# Reading a minibinder interface on a DUF86 protein

The surface this binder covers is built from helices and neighboring loops, with hydrophobic side chains lying among charged ones. It belongs to a DUF86 domain-containing protein from *Sphingobium*, and the binder is an 87-residue miniprotein. All structures and binding outcomes here are computed, and none has been measured.

Target sequence: MRIADRDANRLELILQLIADIERRLATMTIEMFLADRDERDLTAYRLATIGEETRQLSDALKNRHDLPWIQIYGMRNVVFHDYVSVDPDLIWGVAKSRLAALEAMCRAELDQHPS

Starting binder sequence: SELEKRVEGINPSVSFLKLLKGEATEEQAGVIILFLLRLAEKMKREKDRDLISIKVIRKLVKKLKKIVKDDPELKEKAEEILRIINQ

Predicted starting complex, target first:
């Protein structure tokens, strides 16, 4: 499989994960989110997967964009609240505020390099 | 349960990252299987087909079954996930 095809597959997955996070959280307050273990754990899984998939994107793709790549890769460290001492506000904050630039990059790449 | 005690304290997010890298242990796979089973049951109970993608669950279960192939209890729970989402 070509590098561009692997990148496109990852971008599509990243976009789907972002869309899933936004869809689930659109009707929640932070209080509802903190009260729902399944939503917290699922959001943590999605964020961690986004970080790892972004890390695996090709250097050629990453060099076309000026994103805070190290911060984005750091989403791999978002963990389930119930299993480690992590501030659940962190999961919410990352989900609500740190995905927009990544989403825009994914859309731009897929529009310019459709599979 | 005894399975829940086996996986107590294992971080599910770390376990997912290890699974994606092909490095998950049997206990890490167990944590993920229990999590996916809980989600599958929630989807069925609440008729919430949009909680997580069925395609994602199938892909994860396929990887998990390879890791736990020699553990009958975990194999059966992985198959139970598939039975639930196919309903």

Every replacement is in the binder, and each variant is made from and compared with the running best, initially the starting design.

## F35I and L51K

What happens when F35I is paired with L51K? The result is a large predicted loss. In the starting design, binder F35 in helix 3 rests against target D41 and L42, while loop residue L51 lies against target R24 and L42 and makes a backbone hydrogen bond to R46. The variant cannot be placed reliably on the target. Lysine may be unwelcome beside two arginines, but either replacement could be responsible.

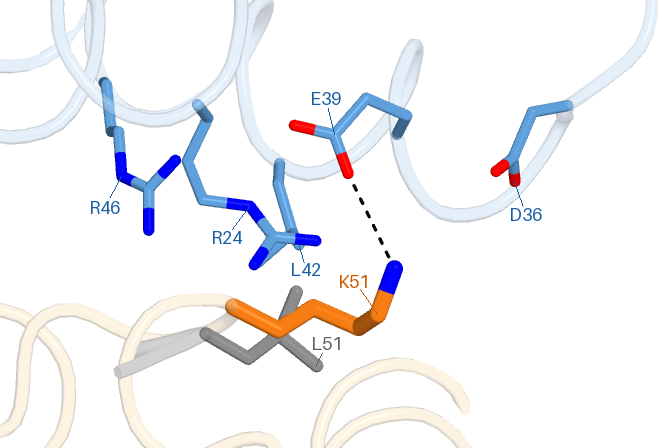
L51K is shown with the old side chain in gray, the new one in orange, and target residues including R24, L42 and R46 in blue. These views use one predicted model apiece and draw its polar contacts as dashes; the text goes by what most predictions agree on, which may be fewer bonds.

## I10R and I52A

How do two loop replacements, I10R and I52A, fare? They bring a large predicted loss. Binder I10 has no stable target contact, whereas I52 leans on target L42. Alanine would offer less hydrophobic surface there, although the variant's placement is too uncertain to confirm this.

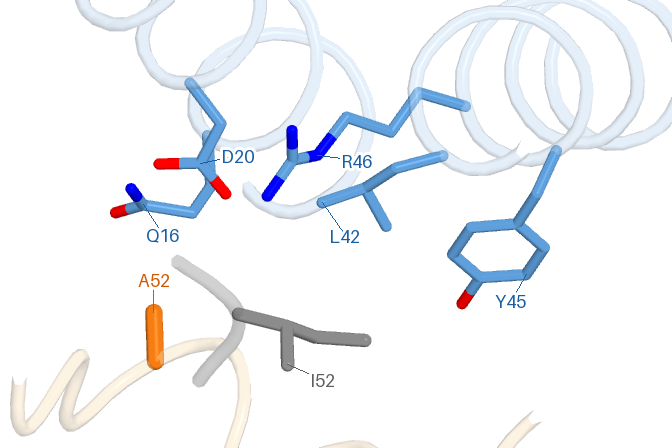
I52A is overlaid on the earlier pose, near target L42, Y45 and R46.

## D50K and L51P

What follows from the adjacent replacements D50K and L51P? A loss is predicted. The original loop residues make backbone hydrogen bonds to target R23 and R46, respectively, and the variant has no dependable binding position. Lysine reverses a charge near arginines, while proline restricts the backbone and lacks an amide hydrogen, so either could unsettle this loop.

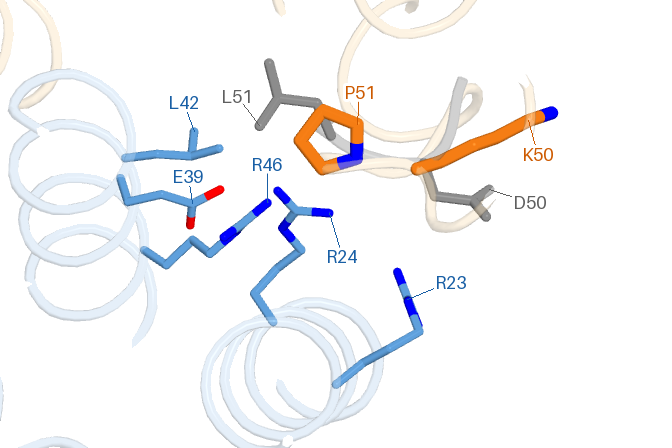
D50K and L51P appear with target R23, R24, L42 and R46.

## F35L and I52D

Where does F35L with I52D leave the design? It shows a predicted loss. Both original side chains touch target L42. The new contacts are uncertain, but a smaller side chain and a charged one would plausibly cover that leucine less well.

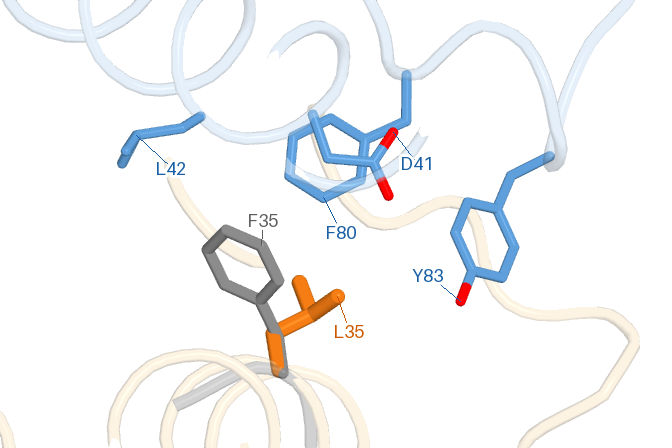
F35L is overlaid on the earlier pose, beside target D41, L42 and F80.

## S13V and F35I

What does combining S13V with F35I do? The pair gives a predicted loss. Binder S13, in helix 2, originally touches target V79, and the variant has no clear docking arrangement. F35I has now appeared in two losses, which casts suspicion on removing the ring without isolating its effect.

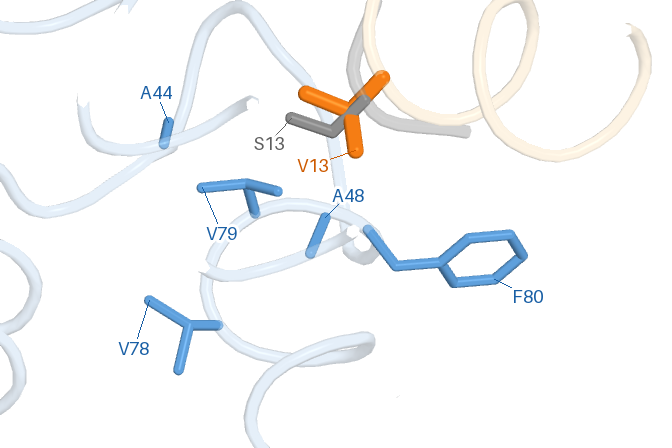
S13V is shown among target A44, A48, V79 and F80.

## K21R and I52L

Do the conservative replacements K21R and I52L matter? Together they produce a predicted loss. Binder K21, in helix 2, only grazes target E52, while binder I52 meets target L42. Charge and hydrophobicity are preserved, so shape may matter, but there is no reliable complex to show how.

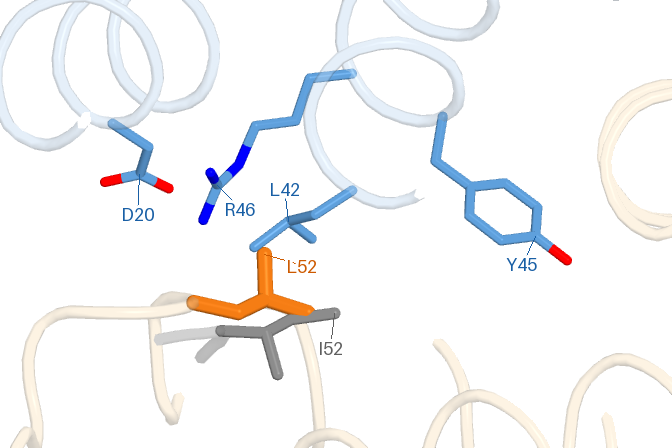
I52L appears near target L42, Y45 and R46.

## F16W and R38W

How does the design respond to F16W and R38W? The predicted loss is large. Binder F16 in helix 2 lies against target Y45, and R38 in helix 3 forms salt bridges with target D38 and D41, despite nearby R37. Tryptophan cannot make those bridges and may crowd either site, though the variant's position is unresolved.

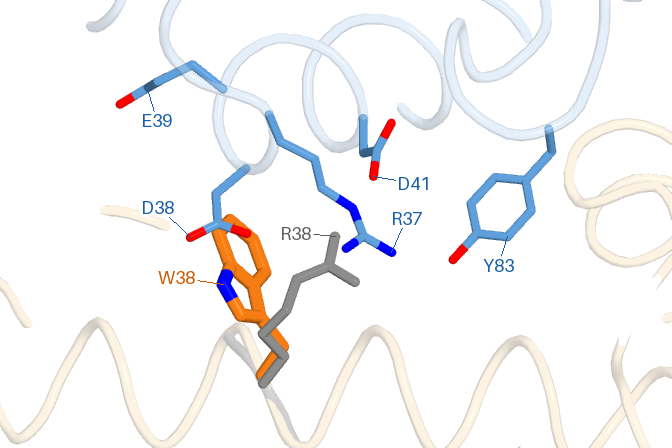
R38W is overlaid on the earlier pose, with target R37, D38 and D41.

## L51F and L60F

What comes of L51F together with L60F? A large predicted loss follows. Binder L51 fits against target R24 and L42, while L60 in helix 4 just brushes target Y45. A rigid ring may fit poorly in the loop or disturb the binder's own packing; no trustworthy placement emerges to decide.

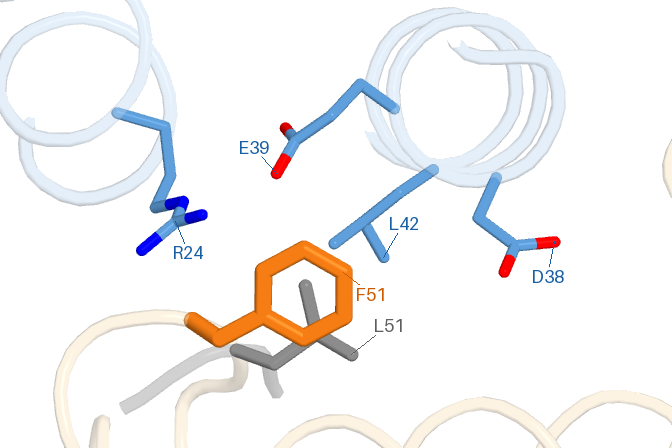
L51F is shown beside target R24, E39 and L42.

## S13V and V14Y

What happens when S13V is paired with V14Y? This is a predicted gain, and the variant becomes the running best. In helix 2, position 13 trades target V79 for A44 and Y45, while Y14 takes up V79 where V14 had no lasting contact.

Elsewhere, binder P12 gains target D41, L17 loses target E52, and I52 loses target L42. Binder K42 gives up its bridge to target D38 and approaches E39 and R24. Broader hydrophobic coverage may outweigh the lost contacts, but neither replacement can take sole credit.

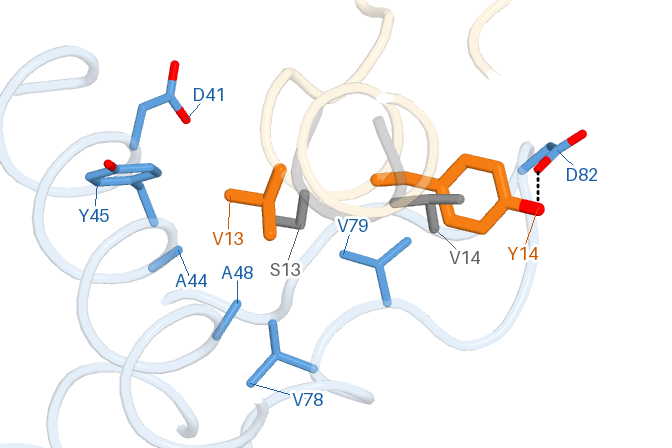
S13V and V14Y appear with target A44, Y45, V79 and D82.

## F16R and L20R

What do F16R and L20R do in helix 2? They yield a predicted gain, and both carry forward. Binder R16 keeps the contact F16 made with target Y45, as arginine's long chain and flat tip can lie against a ring. Binder L20 has no persistent contact by this stage, whereas R20 forms a salt bridge with target E53.

Binder V13, L17 and F35 also pick up target D41, Y45 and D38, respectively, while P12 and R38 lose their interactions with target D41. The new bridge is a plausible contributor, though it is not isolated.

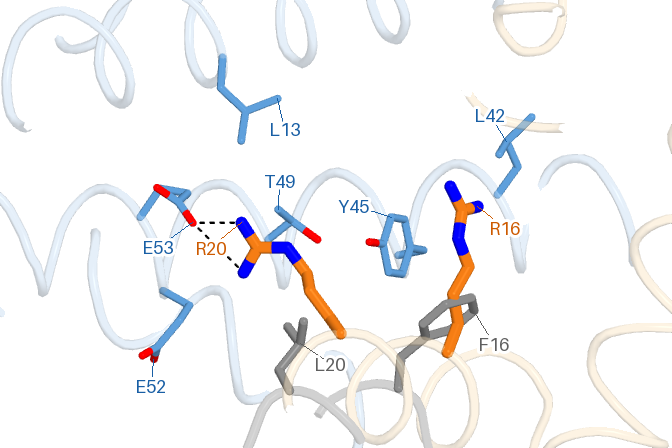
F16R and L20R are shown with target Y45, T49, E52 and E53.

## R20Q and F35R

How does R20Q with F35R compare? It comes out as a predicted loss. Binder Q20 hydrogen-bonds to target Y45 in place of the E53 bridge. Binder R35 forms salt bridges with target D38 and D41, which F35 rested against, but also presses against the positively charged target R37. The new bridges apparently do not make up for the other changes.

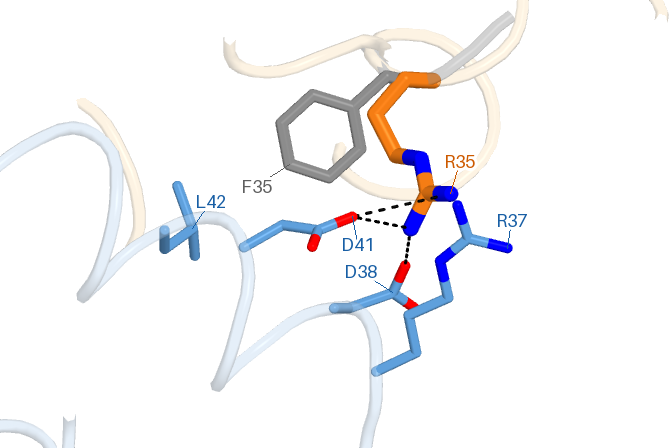
F35R appears among target R37, D38, D41 and L42.

## S15T and F35V

What is the effect of S15T and F35V? They cause a large predicted loss. Binder S15 in helix 2 only skims target D82, whereas F35 covers target D38 and D41. Valine's shorter reach seems the likelier cause, though the variant cannot be positioned with confidence.

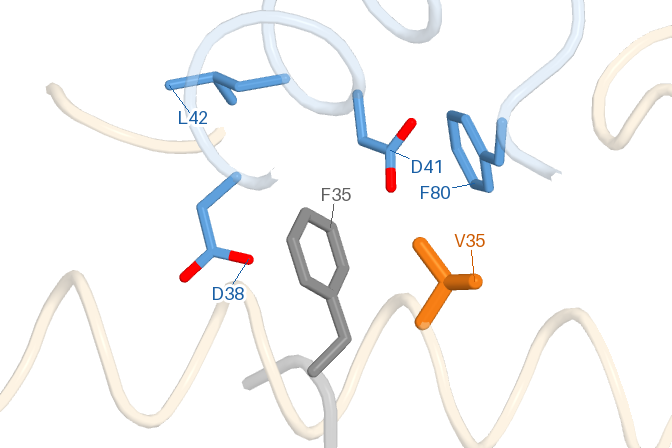
F35V is shown near target D38, D41 and L42.

## Y14K and Q28E

How do Y14K and Q28E change the picture? A large loss is predicted. Binder Y14 spans target V79, H81 and D82, but K14 scarcely reaches V79. In helix 3, Q28 has only a glancing contact with target D82, and E28 has no consistent partner. Helix 3 gains some contacts while V13 and L17 lose some, suggesting a less secure seat for helix 2.

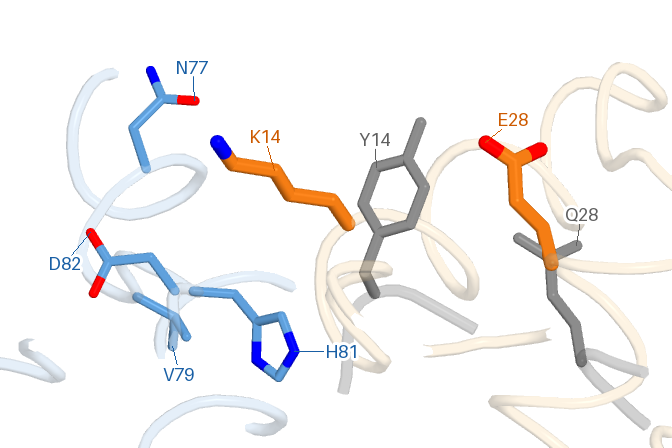
Y14K and Q28E appear with target V79, H81 and D82.

## L17Q

What does L17Q do alone? It leads to a large predicted loss. Binder L17 in helix 2 nestles against target Y45 and A48, while Q17 instead hydrogen-bonds to the backbone of target R76. Binder V13 also loses target D41. Neither the new bond nor added helix 3 contacts compensate, suggesting that this site needs hydrophobic packing.

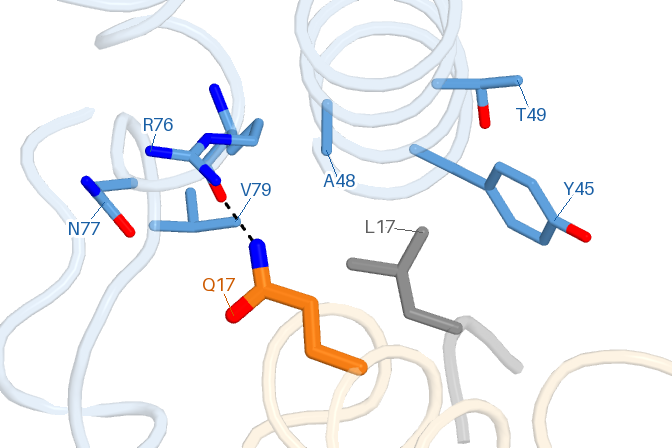
L17Q is shown with target Y45, A48, R76 and V79.

## K42R

Does K42R, in helix 3, make a difference? It delivers a predicted gain and joins the running best. Binder K42 bridges target D36 and E39, while R42 bridges D36 and D38; both sit near the like-charged target R24.

Binder F35 and L39 now reach target L42, and R20 meets target T49. Binder E46 loses both a bridge to target R24 and an unfavorable approach to E39. With charge unchanged, arginine's reach and broader tip probably explain the gain.

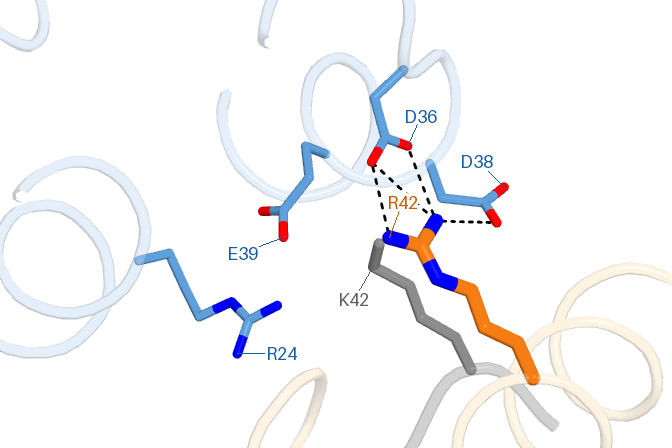
K42R appears beside target R24, D36, D38 and E39.

## R20M and Q28M

What results from R20M and Q28M? The outcome is a predicted loss. Binder M20 cannot bridge target E53 and only grazes Y45 and T49, while M28 finds no stable contact. Binder Y14 also loses target V79 and H81, and D50 loses its bridge to target R23, so the effects seem to spread across the interface.

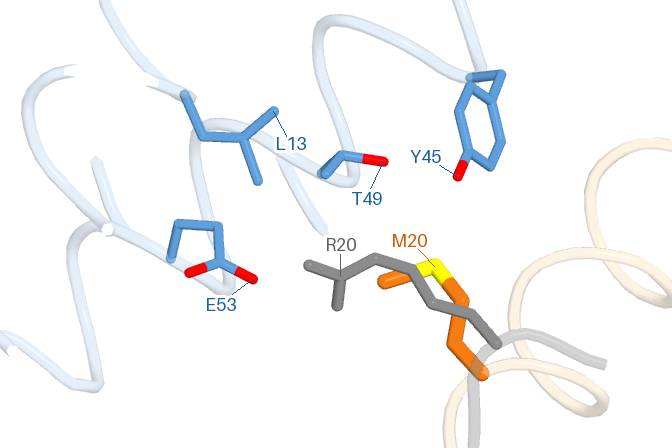
R20M is shown near target Y45, T49 and E53.

## Y14L and R20Y

How does Y14L with R20Y fare? It registers a predicted loss. Binder L14 makes only faint contact with target V79 and F80, where Y14 covered V79, H81 and D82. Binder Y20 still touches target T49 but exchanges the E53 salt bridge for a hydrogen bond. Either change could contribute.

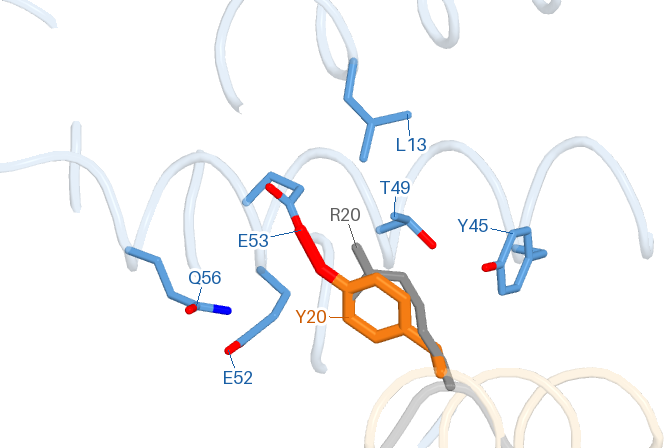
R20Y appears with target Y45, T49 and E53.

## The design with S13V, V14Y, F16R, L20R and K42R

The overall best carries these five replacements, with a confidently modelled interface and a large predicted gain over the start.

Its sequence: SELEKRVEGINPVYSRLKLRKGEATEEQAGVIILFLLRLAERMKREKDRDLISIKVIRKLVKKLKKIVKDDPELKEKAEEILRIINQ

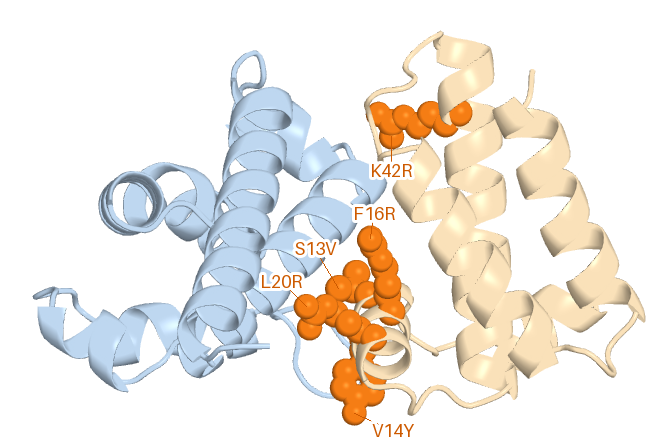
The whole complex shows the target in pale blue, the binder in pale orange, and side chains that differ from the start as orange spheres.

## What this target wants from a binder

Along binder helix 2, the predictions favor hydrophobic coverage of target A44, Y45, A48 and V79, supplied by valine at 13, tyrosine at 14 and leucine at 17. The case is clearest for L17, which is tested alone. Arginine is accommodated at 16 against target Y45, and at 20 it pairs with target E53.

In helix 3, they favor F35 and L39 over target L42, with arginines at 38 and 42 facing the acidic patch around target D36 and D38. In the following binder loop, D48 and D50 complement target R23 and R24, while L51 and I52 supply aliphatic packing on target L42.

The predictions argue against a polar glutamine at 17. Variants that remove Y14, R20, F35 or R38, or alter loop positions 50 to 52, also show predicted losses, although each involves paired replacements. An added hydrogen bond or salt bridge is best weighed against the contacts given up to make it.